Mutating a nanobody against a histidine kinase dimerisation and phosphoacceptor domain

The target was a Verrucomicrobiota protein containing a signal transduction histidine kinase subgroup 3 dimerisation and phosphoacceptor domain: MSEISKGPGEPSLSAEELYRELHDGLCQSITASLFFAQNLRSRLQKADHRDEGLLDLADKVVNAATNATTDMRVLLKKLASDQPIPGNAAGRKGQD

The starting nanobody (VHH): EVQLVESGGGLVQAGGSLRLSCVASGIPISGDLMAWYRQPPGNERDWVATINRKRINYADSVKGRFTVSRDNAKNTLYLQMNSLEPEDTATYYCWDFFDDIWGQGTLVTVSS

Backbone model:
Amino acid sequence: MSEISKGPGEPSLSAEELYRELHDGLCQSITASLFFAQNLRSRLQKADHRDEGLLDLADKVVNAATNATTDMRVLLKKLASDQPIPGNAAGRKGQD
Amino acid sequence: EVQLVESGGGLVQAGGSLRLSCVASGIPISGDLMAWYRQPPGNERDWVATINRKRINYADSVKGRFTVSRDNAKNTLYLQMNSLEPEDTATYYCWDFFDDIWGQGTLVTVSS
């Protein structure tokens, strides 16, 4: 997939540009959310008085963030396999 | 293929320092999203720190004591651990986002 476009006559980001924007920006934000959610759950598990309702909510947040991270990885792998992306994940192109 | 190998673990007294290495093979790691995790004995794996091209983030429990760095020439991610506490005892793993892979881990034991 060389480009992503929403309509005729308007050029879209190249696959390389989209990969960089997703990897350096959105992916990092989504993954940071996962890491902080994991730390929140860990702190709730270690608290003197365990709030089981709050622990359940933290588990749900971790699961949602995990799913988002997984979906992002799948998208990035598809972008990398469609064409060479020099300087990004070098040696990972064409996986799939 | 991508492989990650952690090393540098060992026994150290509280207050001491230790430097962990994660050597990657099969890919250059420059700019990649990578992380350090740790698994204390009998507990779940817990996030420690993250690095990508733009920034480094730390878990609150290690902020100010641990430092992540990357040496692109050696294709190696480092974790410098200072002011170690017994609660830092764990097997430490590095993680690569893109391939979702872990190393085999390196054990750090901090004695009081």

The site was a helical surface running roughly from target Tyr19 to Lys46 and Thr69 to Lys77. The binder's CDR3 lay against target Cys27, Thr69, Arg73 and Leu76, while its framework Trp47 covered target Phe35 and Phe36. Binder Asp32, Asp96 and Asp99 formed salt bridges with Arg92, near the target's C-terminus. Numbering is sequential along each chain, with no antibody scheme.

Nothing was measured in a lab: every structure and outcome here was computed. Each variant was compared with the parent sequence, meaning the best design up to that point.

1. Consider D96Y/F97L/F98W, all in CDR3, which was predicted to worsen binding greatly. Binder Asp96 had paired with target Arg92, Phe97 had sat among target Cys27, Thr69, Arg73 and Leu76, and Phe98 had reached target Tyr19, Leu76 and Lys77. The variant could not be placed reliably. Reshaping three adjacent contact residues was probably too much, though none could be blamed individually.

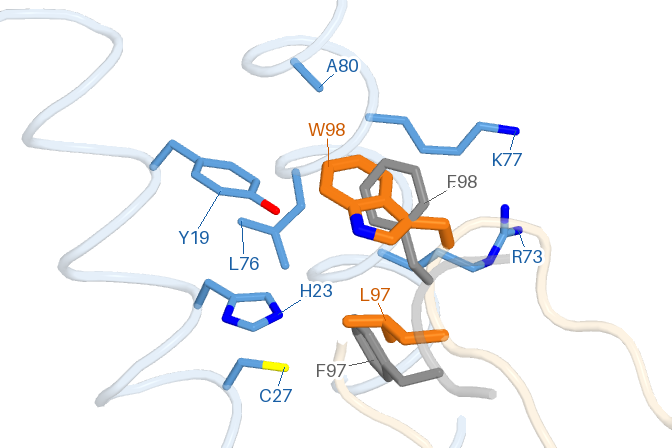
F98W and F97L near target Tyr19, Cys27, Arg73 and Leu76, with old side chains gray, new ones orange and target residues blue. Throughout, dashed lines are the polar contacts of just the one model drawn; the description keeps to bonds found in a majority of the models.

2. N52Y/D96S/D99L rendered the binder less sticky in the prediction. In CDR2, Tyr52 kept the old contact with target Gln28 and added hydrogen bonds to target His23 and Asp24. However, both CDR3 mutations removed salt bridges to target Arg92, and binder Ile27 and Asp32 lost that residue too. Those losses may have outweighed the tyrosine's gains.

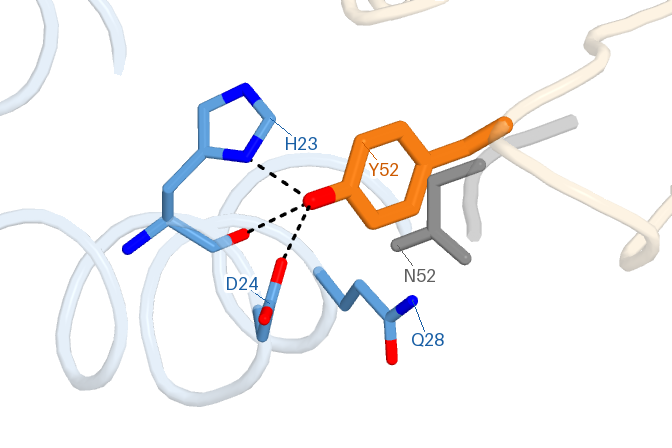
N52Y beside target His23, Asp24 and Gln28.

3. Engineered into the parent sequence, R53H/W95D/D99K loosened predicted binding severely. Binder Arg53 in CDR2 had paired with target Asp24, while in CDR3, Trp95 had covered target Thr31 and Phe35, and Asp99 had paired with target Arg92. No dependable complex emerged. A carboxylate facing a phenyl ring and a lysine facing an arginine were both plausible liabilities.

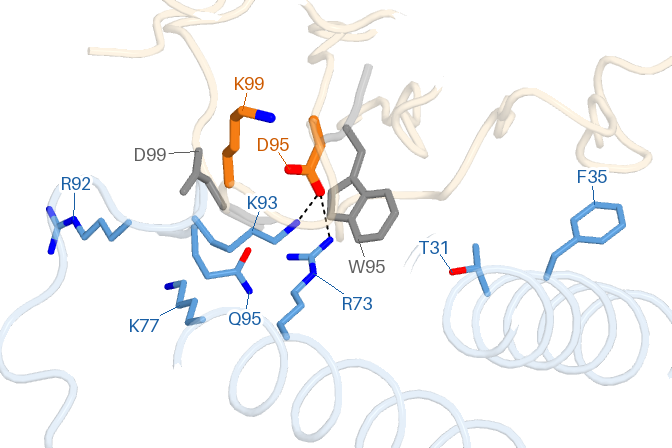
W95D and D99K with target Thr31, Phe35, Lys77 and Arg92.

4. Under D32M/R53N/F98I, the modelled interaction was essentially unaffected, and the parent stayed. Met32 in CDR1 gave up the salt bridge to target Arg92, and binder Asp96 and Asp99 lost theirs too. Asn53 held target Asp24 through a hydrogen bond instead of a charge pair, and Ile98 met target His23 and Leu76, its backbone bonding to Lys77. The Arg92 bridges therefore seemed replaceable.

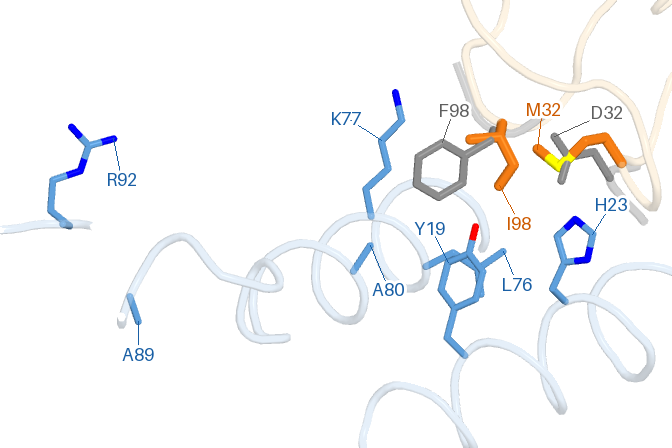
F98I and D32M with target His23, Leu76, Lys77 and Arg92.

5. L33I/F97Y tended to improve computed binding and became the parent sequence. In CDR1, Leu33 had touched only target Thr31, whereas the β-branched Ile33 also reached Cys27, Gln28 and Phe35. Tyr97 kept a ring against target Cys27, Thr69 and Arg73 and added hydrogen bonds to the backbone of the latter two. Either the broader packing or the new hydroxyl could have helped.

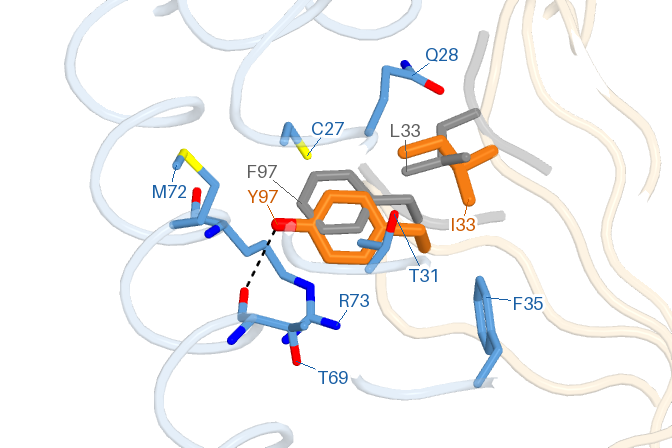
F97Y and L33I among target Cys27, Gln28, Thr31, Phe35, Thr69 and Arg73.

6. N52D/F98W/D100N left the binder about as sticky as before in the model and was not kept. Asp52 stayed against target Gln28 but lost its hydrogen bond. Trp98 retained target Leu76 and Lys77 and gained backbone hydrogen bonds involving Lys77 and Ala90. In CDR3, Asn100 still leaned on target Arg73 without the salt bridge, while binder Asp99 gained one to target Lys77. Gains and losses may have cancelled.

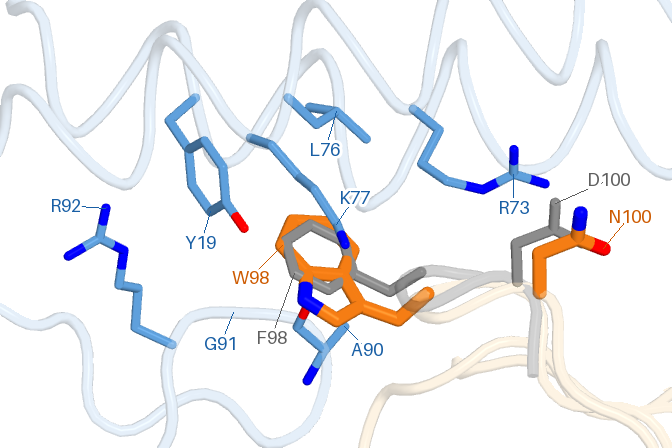
F98W and D100N near target Arg73, Leu76, Lys77 and Ala90.

7. Introduced into the parent sequence, P28D/D32Y/Y97F weakened predicted binding. In CDR1, Asp28 touched target Lys93 where proline had touched Arg92, and Tyr32 traded the Arg92 salt bridge for a glancing contact. Phe97 filled much the same space as tyrosine but lacked its hydrogen bonds to the target backbone. That suggested the hydroxyl mattered, although the CDR1 mutations could have contributed.

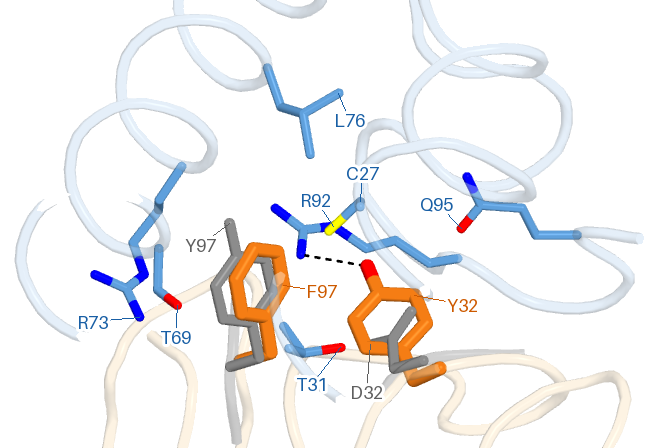
Y97F and D32Y with target Cys27, Thr31, Thr69, Arg73 and Arg92.

8. With Y97V/F98W, the interaction was predicted to be strongly disfavoured. Val97 kept only a backbone hydrogen bond to target Arg73. The binder shifted, and Trp98 left target Lys77 for the tyrosine's old site among target Cys27, Thr69 and Arg73. Since Trp98 had been tolerated in variant 6, losing the tyrosine was the likelier cause, and a neighbouring ring apparently could not substitute.

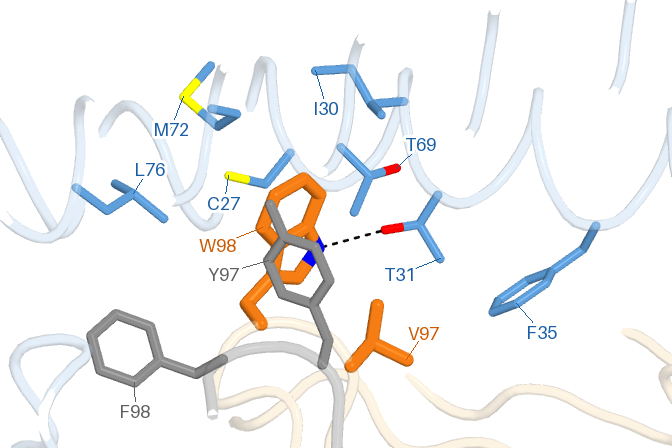
F98W and Y97V near target Cys27, Ile30, Thr31, Thr69, Met72 and Leu76.

9. Consider S30Y/G31P/Y97L, which was expected to worsen binding. In CDR1, position 30 made no lasting contact before or after, and position 31 still only brushed target His23. Leu97 packed against target Cys27 alone, losing Thr31 and Thr69, and the binder settled differently. Leucine probably filled the site poorly, though proline may also have constrained CDR1.

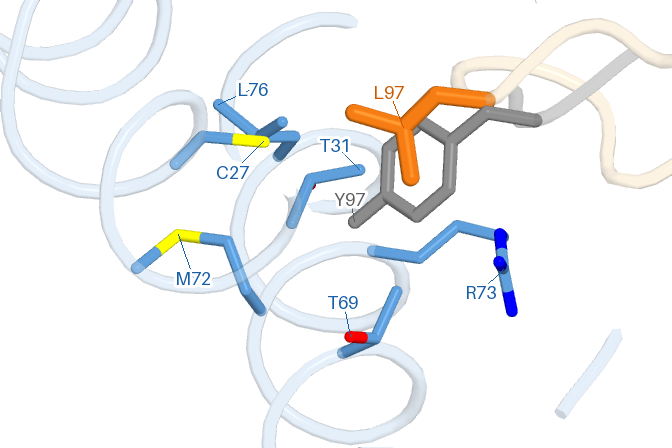
Y97L among target Cys27, Thr31, Thr69 and Arg73.

10. D32Y/N52H/Y97D made the binder far less sticky in the prediction. The mutations replaced Asp32, which had paired with target Arg92, Asn52, which had bonded to target Gln28, and the Tyr97 ring. The resulting arrangement was too uncertain to read contacts from. Aspartate seemed a poor match for a site that had enclosed an aromatic ring, since burying a charge is costly.

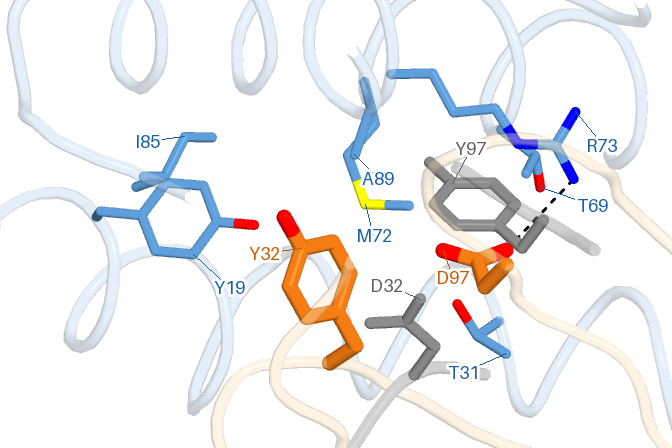
Y97D and D32Y with target Tyr19, Thr31, Thr69, Met72 and Arg73.

11. Built into the parent sequence, I27E/N57I/D100Y sharply loosened modelled binding. Glu27 in CDR1 turned a faint contact with target Arg92 into a salt bridge, and Ile57 in CDR2 touched target Phe36 as asparagine had. Tyr100 lost the charge pair with target Arg73, the binder moved, and its framework Asp46 parted from target Lys46. Asn100 had been tolerated, so lost charge alone seemed an insufficient explanation.

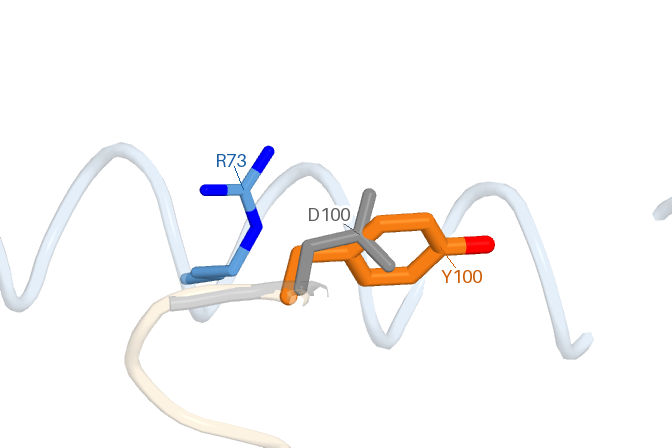
D100Y beside target Arg73.

12. Under N52S/R55N/F98M, the predicted interaction was favoured, and this became the parent sequence. The smaller Ser52 preserved the hydrogen bond to target Gln28, which Asn55, also in CDR2, now grazed where arginine had made no stable contact. Met98 kept target Leu76 and formed a backbone hydrogen bond to Lys77, while letting go of target Ala89, Ala90 and Arg92. Flexible methionine may have suited this spot, but the contacts did not clearly explain the gain.

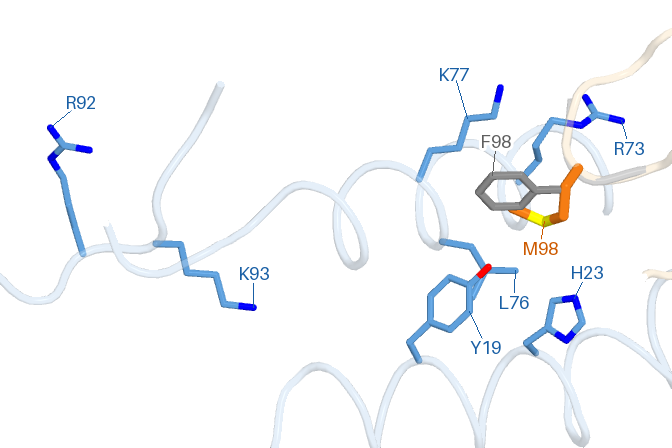
F98M with target Tyr19, His23, Leu76, Lys77 and Arg92.

13. D32S/I33V tended to worsen computed binding. Binder Asp32 no longer had a steady partner in this parent, and serine only brushed target His23. Val33, one carbon shorter than isoleucine, kept target Thr31 and Phe35 but lost Cys27 and Gln28. That shorter reach was the more visible explanation.

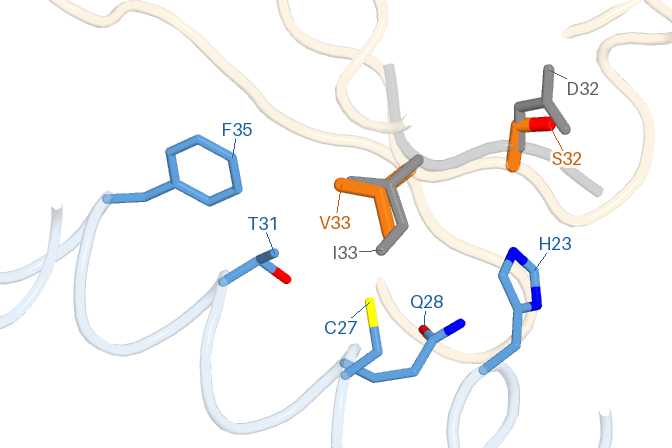
I33V and D32S near target His23, Cys27, Gln28, Thr31 and Phe35.

14. Y97Q/D99W/D100V left the binder much less sticky according to the model. Binder Asp99 had only skimmed target Lys77, but Tyr97 had been anchored between target Cys27 and Arg73, and Asp100 had paired with Arg73. No trustworthy binding mode was found. Glutamine can hydrogen-bond but offers no ring, and removing both aspartates probably suited this basic patch poorly.

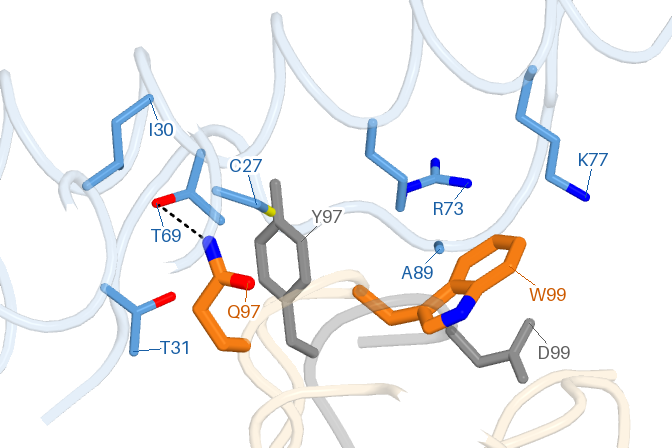
Y97Q and D99W with target Cys27, Thr31, Thr69, Arg73 and Lys77.

15. Engineered into the parent sequence, G31D/Y58W/D100N preserved predicted binding and was not carried forward. Asp31 and, in CDR2, Trp58 remained as marginal as their predecessors, near target His23 and Phe36 respectively. Asn100 again stayed against target Arg73 without a salt bridge, supporting the idea that a similarly shaped neutral residue sufficed.

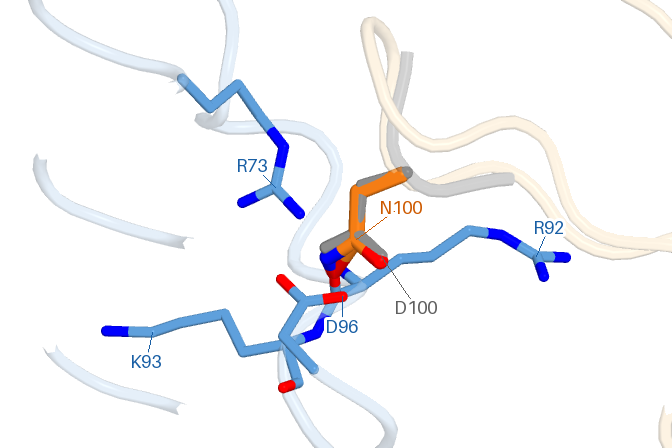
D100N with target Arg73, Arg92 and Lys93.

16. With G31L/Y58E/A59L, the modelled interaction was disfavoured. Leu31 still only grazed target His23. In CDR2, Glu58 lost the tyrosine's faint contact with target Phe36, and Leu59 pressed on target Asn39 more fully than alanine had. Binder Asn57 meanwhile lost target Phe36, and binder Asp60 its hydrogen bond to Asn39, so the mutations may have unsettled their neighbours.

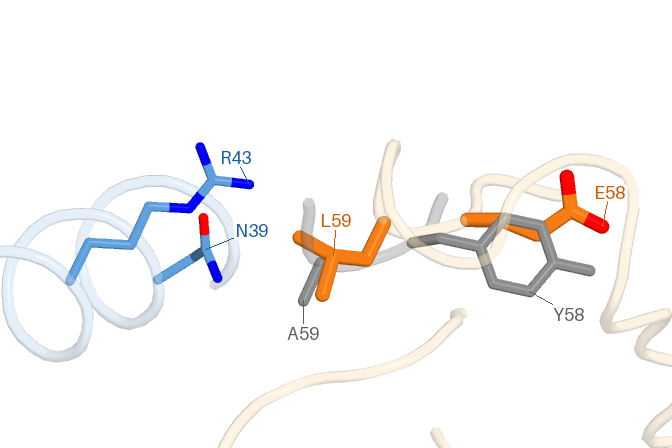
A59L and Y58E near target Asn39 and Arg43.

17. Consider G31S/Y58R/Y97S, which was predicted to worsen binding drastically. Binder Gly31 and Tyr58 had made only light contacts, with target His23 and Phe36, while Tyr97 had been deeply engaged. The variant had no convincing placement. Serine at 97 retained a hydroxyl, but presumably could neither fill the site nor reach the backbone of target Thr69.

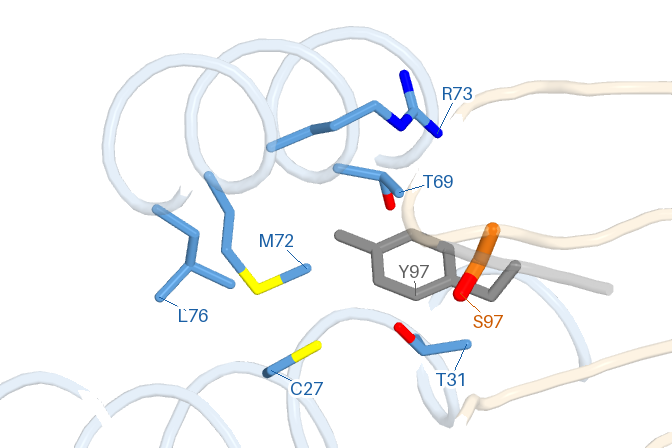
Y97S among target Cys27, Thr31, Thr69 and Arg73.

18. P28T/T50N/N57Q rendered the binder stickier in the prediction and became the parent sequence. Thr28, like the proline, had no lasting target contact. In CDR2, Asn50 and Gln57 lay against target Phe35 and Phe36, as their predecessors had. Binder Ser52 gained packing against target Gln28, while binder Asp60 lost its hydrogen bond to target Asn39. Amides can lie against aromatic rings, but these contacts left the improvement largely unexplained.

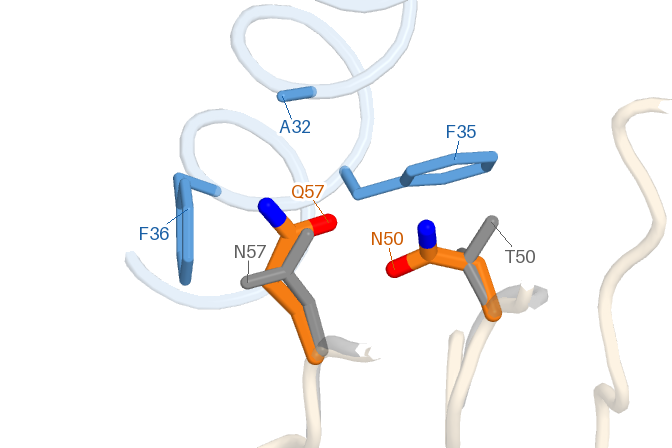
N57Q and T50N against target Ala32, Phe35 and Phe36.

The best design combined variants 5, 12 and 18, carrying P28T/L33I/T50N/N52S/R55N/N57Q/F97Y/F98M. It had a confidently modelled interface and was predicted to bind far better than the start.

Its sequence: EVQLVESGGGLVQAGGSLRLSCVASGITISGDIMAWYRQPPGNERDWVANISRKNIQYADSVKGRFTVSRDNAKNTLYLQMNSLEPEDTATYYCWDYMDDIWGQGTLVTVSS

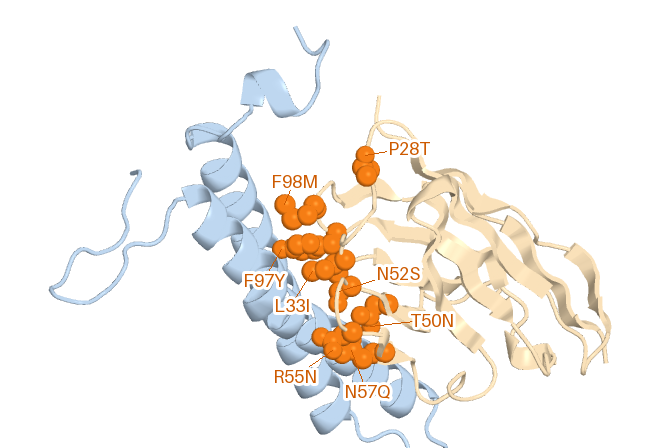
The final complex, with the target pale blue, the binder pale orange and side chains differing from the start as orange spheres.

What the predictions favoured most consistently was tyrosine at binder position 97, with its ring among target Cys27, Thr31, Thr69 and Arg73 and hydrogen bonds to the target backbone. Every variant that replaced it fared worse, though always alongside other mutations. They also favoured isoleucine at 33, spanning target Cys27 to Phe35, and a hydrophobic residue at 98 against target Leu76, with methionine in the best design. Target Phe35 and Phe36 were covered by binder Trp47 and Trp95 and the amides Asn50 and Gln57.

Around that core, the preferred design used small polar Ser52 for target Gln28, Arg53 for target Asp24 and Asp100 for target Arg73, although asparagine was tolerated at both 53 and 100. Framework Asp46 and Asp60 paired with target Lys46 and Arg43, while contact with target Arg92 appeared dispensable. The predictions argued against small, aliphatic or charged residues at 97. More tentatively, they argued against shortening Ile33, putting a charge at 58 or 95, and placing hydrophobic residues at 99 or 100.